The target is the polymerase beta nucleotidyltransferase domain-containing protein from Pseudomonadota.

Target sequence: MRTKPPTDLGTLFFGAYRRQVLGLLLLHPDESFHLREIARATNTQPGTLRRELAQLADAGVLSREKMGNLVRYKANSACPIYDELRGILKKTAGVADVMREALAPLGDKISVAFVYGSVASGAERRVSDIDVMVVGRASFEEVVGVLHASQERLRREINPNVYNLAEFKKKANEKGSFVARVLRESKLFIQGTEHDVRKLAANRKAKKYPGQI

Starting minibinder: SQELRELEDDYEEAAMNYRGFLDVYRKAVREGDRSLAAFSFSNLIMLAELMAAITRKYGEVAEEEAREAQ

Backbone model:
């Protein structure tokens, strides 16, 4: 039985709330945020968050600035471990989270997108490639164009496979095809769900349905 | 056999991806996009190696199946 991936290294080292706060602020270092903006972005309560922000600012990890009655928080680039903290936060971001951010500009052109292979199954080794399938109206060039920076960020090779809806449906219904074999594997969804995959692949006249066990 | 057909399909998928990256690579070089060019070139090399590995495996499976058919 496979355990759900429960605790990434960022959550382990920082705790859930602090990891989210640090991730928001240190990975967007040119932006400052008001308490309520941070609370919404991290889905946290303002009272708990206020204490966390004050502690981080007092320690010199964040800077705060008063603009009239408003207090804004920003990453403090003068923090002695600023580069190290950013590095840790980048490297502990989940693969699906990074890919989702990268593909977001194409969201209206993507029907489903998911990671498969060893990363999705939890069998990954330290430097396993990231295999990603993208299905929709986005072209190969568009997908590669938004994903290539993610390879540097993740320090791992990204192997995209891009299909339009007709190609995907055809290949999903060809026995032994690459697509059909991938659809039987575990998936880590970036956009869409397993239900969406089944709908896109559906062949209502077939004796057996893809992915049915 | 089904194993040989699966290898043929794997080769076809790799070849299609190679064509896609070649087009992206050429455009990235023309436009001076060094990051995209490097990414695309790395994938071209990986796909050429993959296609060679698939071809080698195909030969192995085909010879094994010929022996079993005796």
């Amino acid at each position: 039985m496979r355990t759900k991936p429960p605790t990434d290294l960022g959550t382990l080292f920082f705790g859930a709330y602090r990891r989210q706060v640090l991730g928001l602020l240190l990975l967007h270092p040119d932006e400052s945020f008001h308490l309520r903006e941070i609370a919404r972005a991290t889905n946290t309560q303002p009272g708990t968050l206020r204490r966390e922000l004050a502690q981080l600012a007092d320690a010199g990890v964040l800077s705060r600035e008063k603009m009239g009655n408003l207090v804004r928080y920003k990453a403090n680039s003068a923090c002695p471990i600023y580069d190290e903290l950013r590095g840790i936060l980048k490297k502990t971001a989940g693969v699906a989270d990074v890919m989702r951010e990268a593909l977001a500009p194409l969201g209206d052109k993507i029907s489903v997108a998911f990671v498969y292979g060893s990363v999705a199954s939890g069998a990954e080794r330290r430097v396993s490639d990231i295999d990603v399938m993208v299905v929709g109206r986005a072209s190969f060039e568009e997908v590669v164009g938004v994903l290539h920076a993610s390879q540097e960020r993740l320090r791992r090779e990204i192997n995209p496979n891009v299909y339009n809806l007709a190609e995907f449906k055809k290949k999903a219904n060809e026995k032994g095809s690459f697509v059909a074999r991938v659809l039987r594997e575990s998936k880590l969804f970036i956009q869409g769900t397993e239900h969406d995959v089944r709908k896109l692949a559906a062949n209502r006249k077939a004796k057996k349905y893809p992915g049915q066990i | 056999s089904q194993e040989l057909r699966e290898l043929e399909d794997d080769y076809e998928e790799a070849a299609m991806n190679y064509r896609g990256f070649l087009d992206v690579y050429r455009k990235a070089v023309r436009e001076g996009d060094r990051s995209l060019a490097a990414f695309s070139f790395s994938n071209l090399i990986m796909l050429a190696e993959l296609m060679a590995a698939i071809t080698r495996k195909y030969g192995e499976v085909a010879e094994e199946e010929a022996r079993e058919a005796q």

Every structure and every effect on binding described here was predicted by computer, not measured.

## Variant 1: positions 9, 13 and 27

We begin with isoleucine in place of the binder's Asp9, aspartate in place of Glu13 and glutamine in place of Lys27. On the target, Asp9 had hydrogen-bonded to the Phe178 backbone, Glu13 had engaged Tyr163, Lys171 and Phe178, and Lys27 had formed a salt bridge with Glu141.

The combination was predicted to be harmful. Ile9 lacked the hydrogen bond, the shorter Asp13 kept only its Lys171 salt bridge, and Gln27 found no lasting partner. The binder's Glu6 also let go of the target's Arg181. Any of these losses could have mattered.

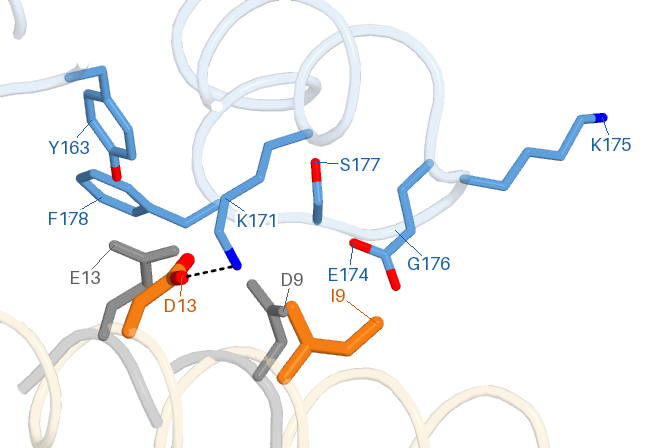
Aspartate at 13 and isoleucine at 9 near the target's Tyr163, Lys171 and Phe178, with old side chains gray, new ones orange and target residues blue. Only one of the repeated predictions is pictured each time, with dashes for its possible hydrogen bonds; the text goes by what most predictions agree on, which may be fewer bonds.

## Variant 2: positions 17, 20 and 36

Next came aspartate in place of both Asn17 and Gly20, and isoleucine in place of Leu36. Asn17 had hydrogen-bonded to the target's Asn161, Gly20 had grazed its Phe140, and Leu36 had rested against its Val144 and His148.

These mutations were predicted to be very harmful, and no reliable binding arrangement emerged. Two new negative charges near a hydrophobic patch may have been costly, as may isoleucine's different branching.

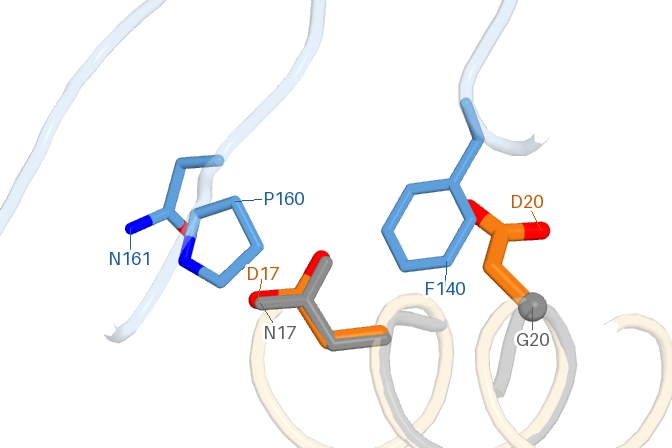
Aspartates at 17 and 20, overlaid on the earlier pose beside the target's Phe140, Pro160 and Asn161.

## Variant 3: positions 17 and 21

Aspartate in place of Asn17, the partner of the target's Asn161, now came with methionine in place of Phe21, whose ring had lain against the target's Phe140, Val144 and Pro160.

This pair was predicted to be severely harmful, leaving the binder's placement uncertain. Aspartate cannot donate hydrogen bonds as asparagine does, and flexible methionine may have been a poor substitute for a flat ring.

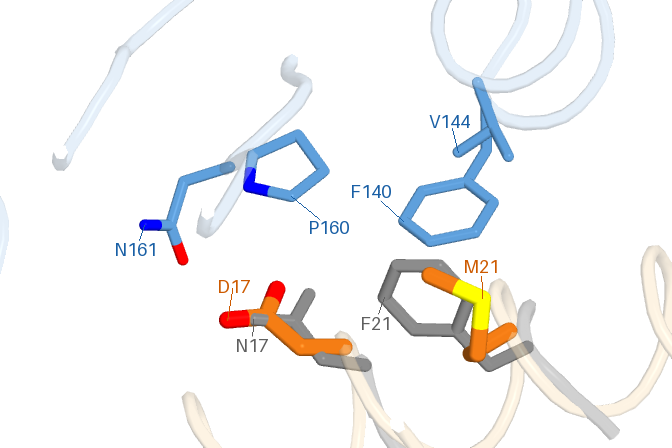
Methionine at 21 and aspartate at 17, overlaid on the earlier pose near the target's Phe140, Val144, Pro160 and Asn161.

## Variant 4: positions 16, 20 and 42

Here we had glutamate in place of Met16, lysine in place of Gly20 and asparagine in place of Ser42. The old residues had only brushed the target, at Lys171, Phe140 and Glu157 respectively.

The set was predicted to be helpful and became the working design. Glu16 formed a salt bridge with the target's Lys171, despite the like charge of Glu167 nearby. Lys20 lay against the target's Phe140 and hydrogen-bonded to the backbone of its Val162, while Asn42 stayed peripheral. Turning glancing contacts into substantial ones probably helped, though no mutation was tested alone.

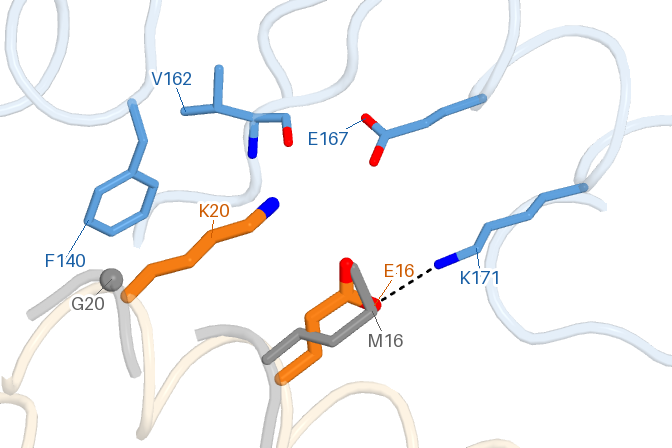
Lysine at 20 and glutamate at 16 with the target's Phe140, Val162, Glu167 and Lys171.

## Variant 5: positions 9 and 39

This variant put tryptophan in place of Asp9 and methionine in place of Phe39. Asp9 had bonded to the target's Phe178 backbone, and Phe39 had nestled among its Val144, His148, Gln151 and Ile158.

The changes were predicted to be strongly harmful. Trp9 leaned on the target's Lys175, Gly176 and Ser177 without that bond. Met39 kept all the ring's neighbors and added Pro160, so touching more residues evidently did not guarantee a better fit.

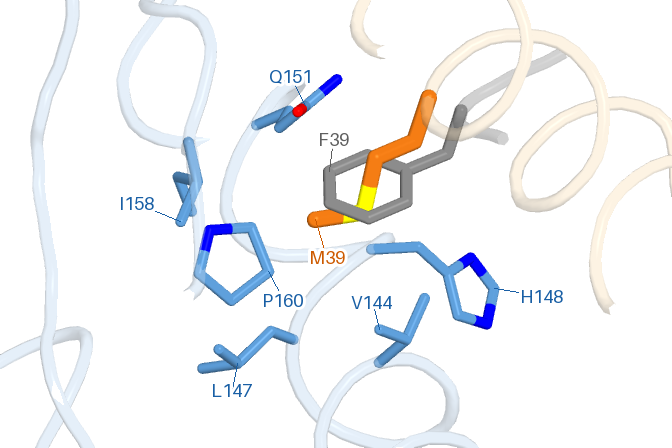
Methionine at 39 among the target's Val144, His148, Gln151, Ile158 and Pro160.

## Variant 6: positions 2, 27 and 39

Now came glutamate in place of Gln2, serine in place of Lys27 and valine in place of Phe39. Gln2 had no regular partner, Lys27 had paired with the target's Glu141, and Phe39 had occupied the patch around its Val144 and Ile158.

Together they were predicted to be very harmful. Ser27 lost the salt bridge, Val39 reached neither hydrophobic residue, and the binder shifted, breaking hydrogen bonds from its Asn17 and Ser35. Shortening two anchoring side chains was the likely cause.

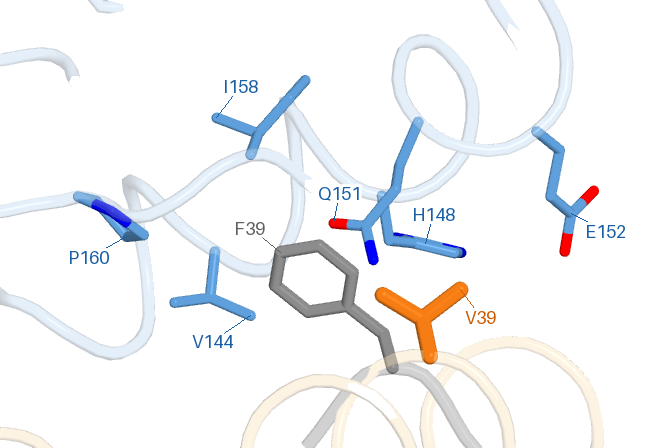
Valine at 39 with the target's Val144, His148, Gln151, Glu152 and Ile158.

## Variant 7: positions 21 and 36

Valine in place of Phe21 was paired with glutamate in place of Leu36. Both old residues had pressed on the target's Val144, one from each binder helix.

The pair was predicted to be severely harmful, and the complex could not be modelled with confidence. Shrinking one side chain and charging the other plausibly undermined the hydrophobic center.

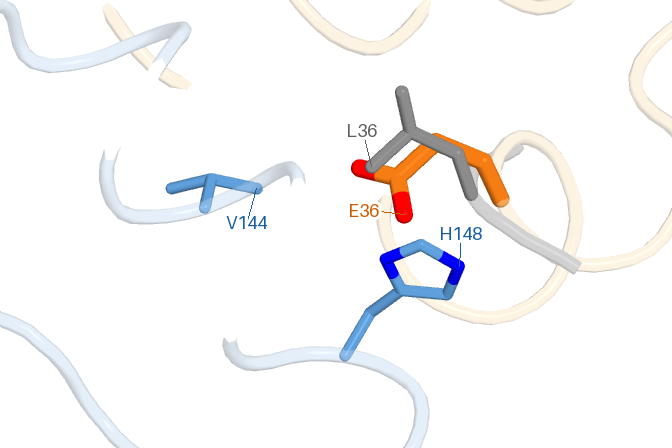
Glutamate at 36, overlaid on the earlier pose beside the target's Val144 and His148.

## Variant 8: positions 9 and 49

Then we had serine in place of Asp9 and arginine in place of Glu49. Asp9 had bonded to the target's Phe178 backbone while sitting near its negatively charged Glu174. Glu49 had just skimmed the target's Arg126.

These mutations were predicted to be helpful and joined the working design. Ser9 kept the hydrogen bond and the packing against the target's Ser177, while Arg49 made no persistent contact. Removing repulsion while preserving the bond was the likeliest explanation, though Arg49 may have contributed.

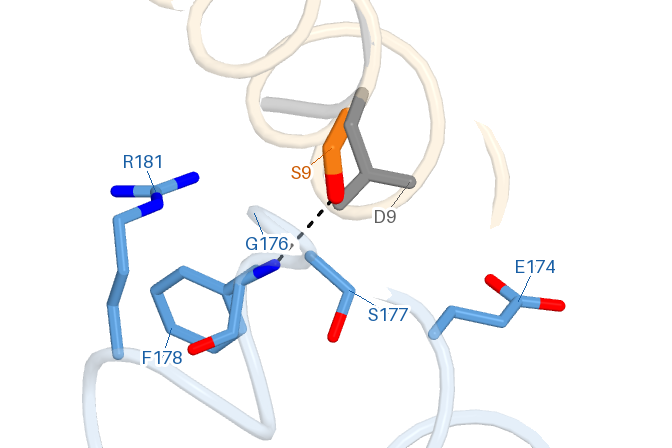
Serine at 9 near the target's Glu174, Ser177 and Phe178.

## Variant 9: positions 39, 47 and 64

This one carried leucine in place of Phe39, isoleucine in place of Leu47 and leucine in place of Glu64. Only Phe39 had consistently touched the target, between Val144, His148, Gln151 and Ile158.

The trio was predicted to be strongly harmful. Leu39 kept only His148 and Gln151, and the binder's Leu36 also came off the target's Val144. The other two positions stayed clear of the target, which suggested that leucine underfilled the ring's space.

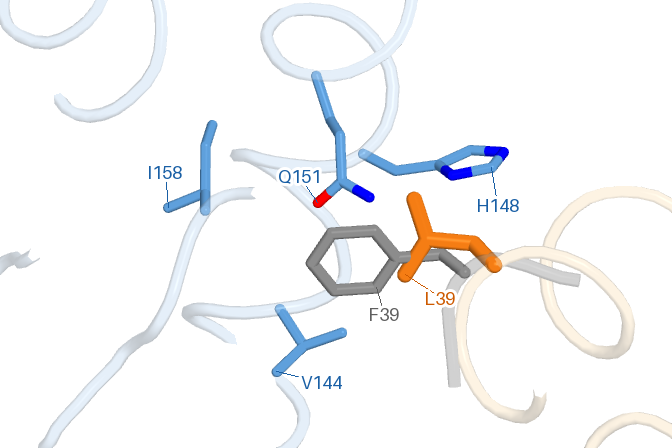
Leucine at 39 with the target's Val144, His148, Gln151 and Ile158.

## Variant 10: positions 17, 40 and 42

Next were leucine in place of Asn17, valine in place of Ser40 and tyrosine in place of Asn42. Asn17 had by now been hydrogen-bonding to both the target's Asn161 and its Pro160 backbone. Ser40 had no steady partner, and Asn42 had grazed the target's Gln151.

The result was predicted to be very harmful. The binder docked elsewhere, with Leu17 against the target's Glu84 and Ile88. Replacing three polar residues with more hydrophobic ones may have blurred its preference for the original site.

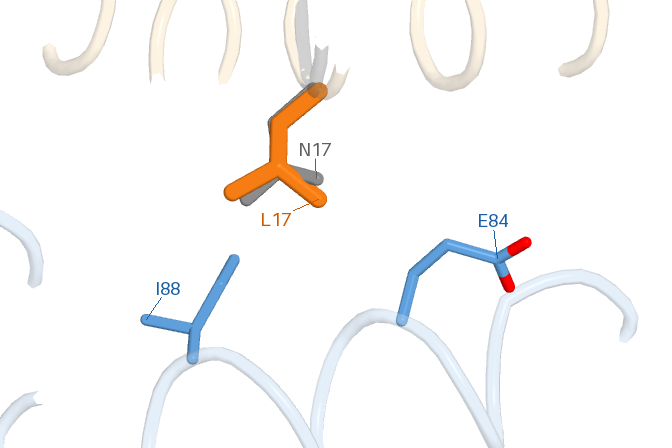
Leucine at 17 near the target's Glu84 and Ile88, with the old binder overlaid on the new pose.

## Variant 11: positions 39 and 43

Leucine in place of Phe39 returned, alongside alanine in place of Asn43. The ring had packed against the target's Val144 and Ile158, while Asn43 had lightly touched the strand from Ile158 to Pro160.

This pairing was predicted to be severely harmful, with no dependable placement of the binder. Trimming two neighbors on the second helix probably left too little to meet that strand.

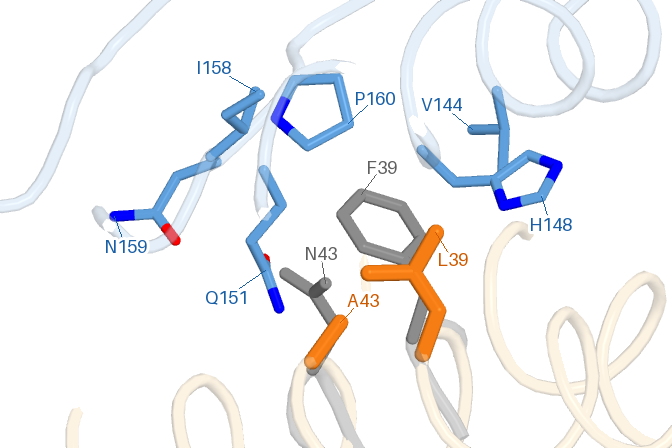
Leucine at 39 and alanine at 43, overlaid on the earlier pose near the target's Val144, Ile158, Asn159 and Pro160.

## Variant 12: positions 13, 39 and 43

Here came arginine in place of Glu13, glutamate in place of Phe39 and tryptophan in place of Asn43. Glu13 had bonded to the target's Tyr163 and Lys171, Phe39 had covered its Val144 and Ile158, and Asn43 had skirted the adjoining strand.

The set was predicted to be very harmful and gave no credible complex. Charge reversal beside the target's Lys171, an acid at a hydrophobic site and added bulk were all possible causes.

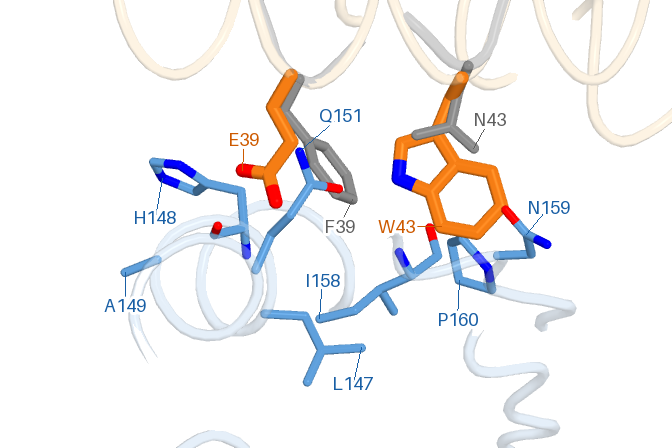
Glutamate at 39 and tryptophan at 43, overlaid on the earlier pose near the target's His148, Gln151, Ile158 and Pro160.

## Variant 13: positions 36 and 39

Asparagine in place of Leu36 accompanied leucine in place of Phe39. The old pair had shared the target's Val144 and His148.

These mutations were predicted to be strongly harmful, and the binding geometry was unresolved. A polar residue beside a smaller hydrophobic one presumably covered this target helix poorly.

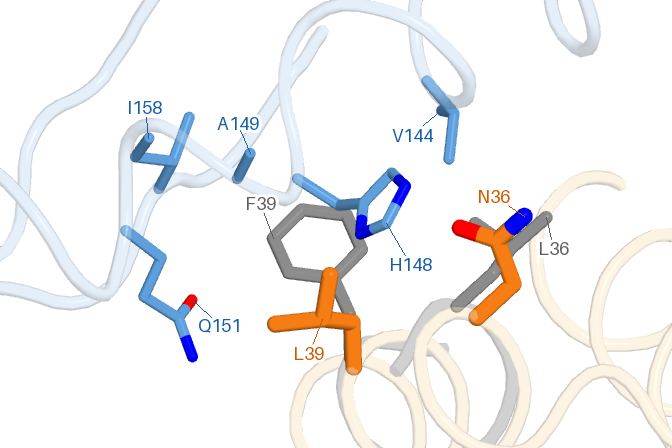
Leucine at 39 and asparagine at 36, overlaid on the earlier pose by the target's Val144, His148 and Ile158.

## Variant 14: positions 23, 42 and 50

We then had arginine in place of Asp23, tyrosine in place of Asn42 and tyrosine in place of Leu50. Only Asn42 had reached the target, faintly, at Gln151.

The combination was predicted to be harmless but no improvement, so the working design stood. Tyr42 settled against the target's Glu157, perhaps offsetting contacts lost at its Ile158, Asn159 and Pro160. This tolerance of Tyr42 pointed toward positions 17 or 40 in variant 10.

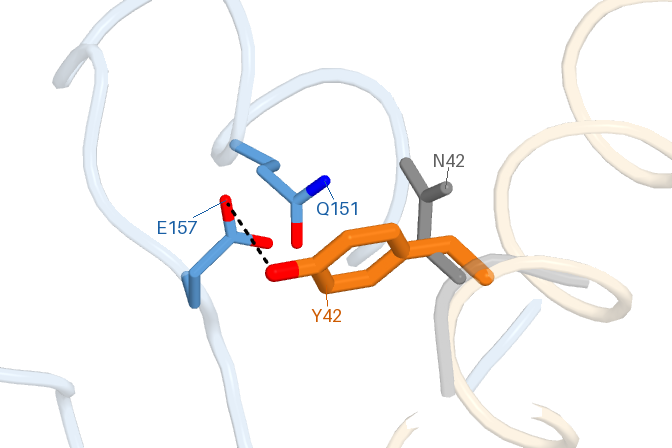
Tyrosine at 42 beside the target's Gln151 and Glu157.

## Variant 15: positions 20 and 36

This variant had valine in place of Lys20, which had lain along the target's Phe140, and serine in place of Leu36, which had covered its Val144 and His148.

The two were predicted to be severely harmful, with no trustworthy docking. Since the starting design had docked with only glycine at 20, losing Leu36 was the stronger suspect.

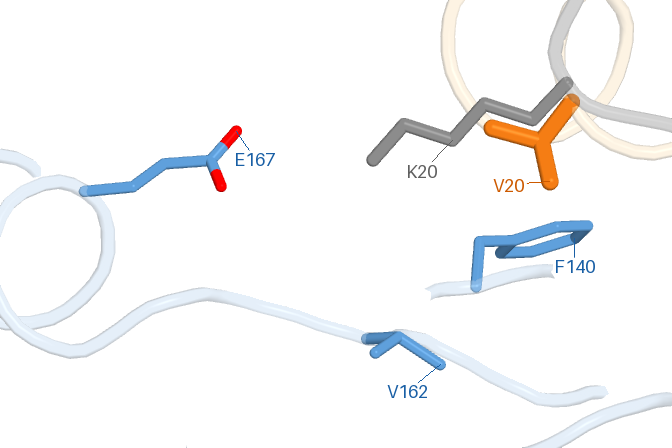
Valine at 20, overlaid on the earlier pose near the target's Phe140, Val162 and Glu167.

## Variant 16: positions 17, 43 and 49

Threonine in place of Asn17 came with histidine in place of Asn43 and glutamate in place of Arg49. Asn17 had bonded to the target's Pro160 and Asn161, Asn43 had brushed the same strand, and Arg49 had no steady partner.

The changes were predicted to be harmless, essentially a tie, and were not kept. Thr17 traded the hydrogen bonds for packing on the target's Phe140, while His43 bonded to the backbone of its Ile158. Asn17 was therefore replaceable here, possibly because the new contacts compensated.

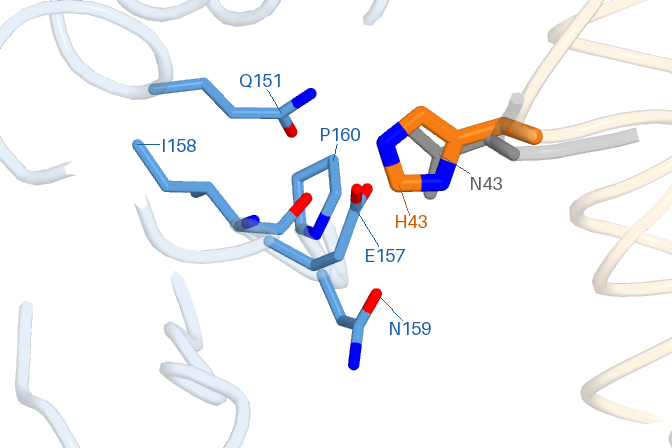
Histidine at 43 beside the target's Ile158, Asn159 and Pro160.

## Variant 17: positions 52 and 65

Here we had threonine in place of Ala52 and arginine in place of Glu65, both on the second helix and without lasting target contacts.

They were predicted to be harmless, with no real gain, and were not adopted. The new residues likewise stayed off the target, which probably explained the indifference.

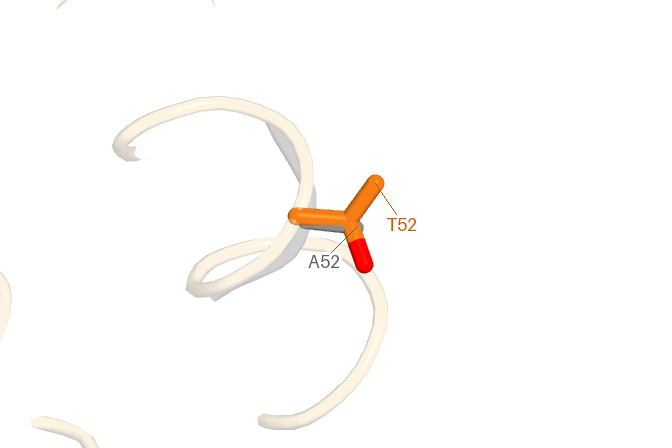
Threonine at 52, with no target residue close enough to be drawn.

## What the predictions favor

The best design overall was variant 8, carrying Ser9, Glu16, Lys20, Asn42 and Arg49. It was predicted to be far better than the start, with a confidently modelled interface.

Final sequence: SQELRELESDYEEAAENYRKFLDVYRKAVREGDRSLAAFSFNNLIMLARLMAAITRKYGEVAEEEAREAQ

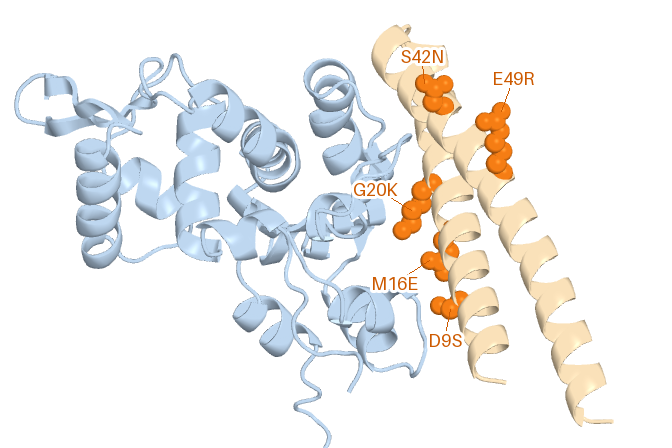
The final complex, with the target pale blue, the binder pale orange and side chains that differ from the start as orange spheres.

The predictions favored a hydrophobic center, with the binder's Phe21, Leu36 and Phe39 covering the target's Phe140, Val144, His148, Ile158 and Pro160. Every variant that altered one of those three fared much worse, even with conservative substitutions, although each also carried other mutations.

Around that center, they favored matched polar groups. Binder acids at 10, 13 and 16 met the target's Arg181 and Lys171, with glutamate at 13 long enough to reach Tyr163 too. The binder's Lys27 paired with the target's Glu141, and the long side chain of Lys20 lay on its Phe140. Position 9 suited a small, neutral hydrogen-bonding residue, and position 17 an uncharged polar one.

The changes to avoid, by these predictions, were shrinking or polarizing the hydrophobic center, giving up the salt bridges, and placing large hydrophobic residues at 9 or aspartate at 17. Peripheral binder positions such as 23, 42, 50, 52 and 65 left more freedom.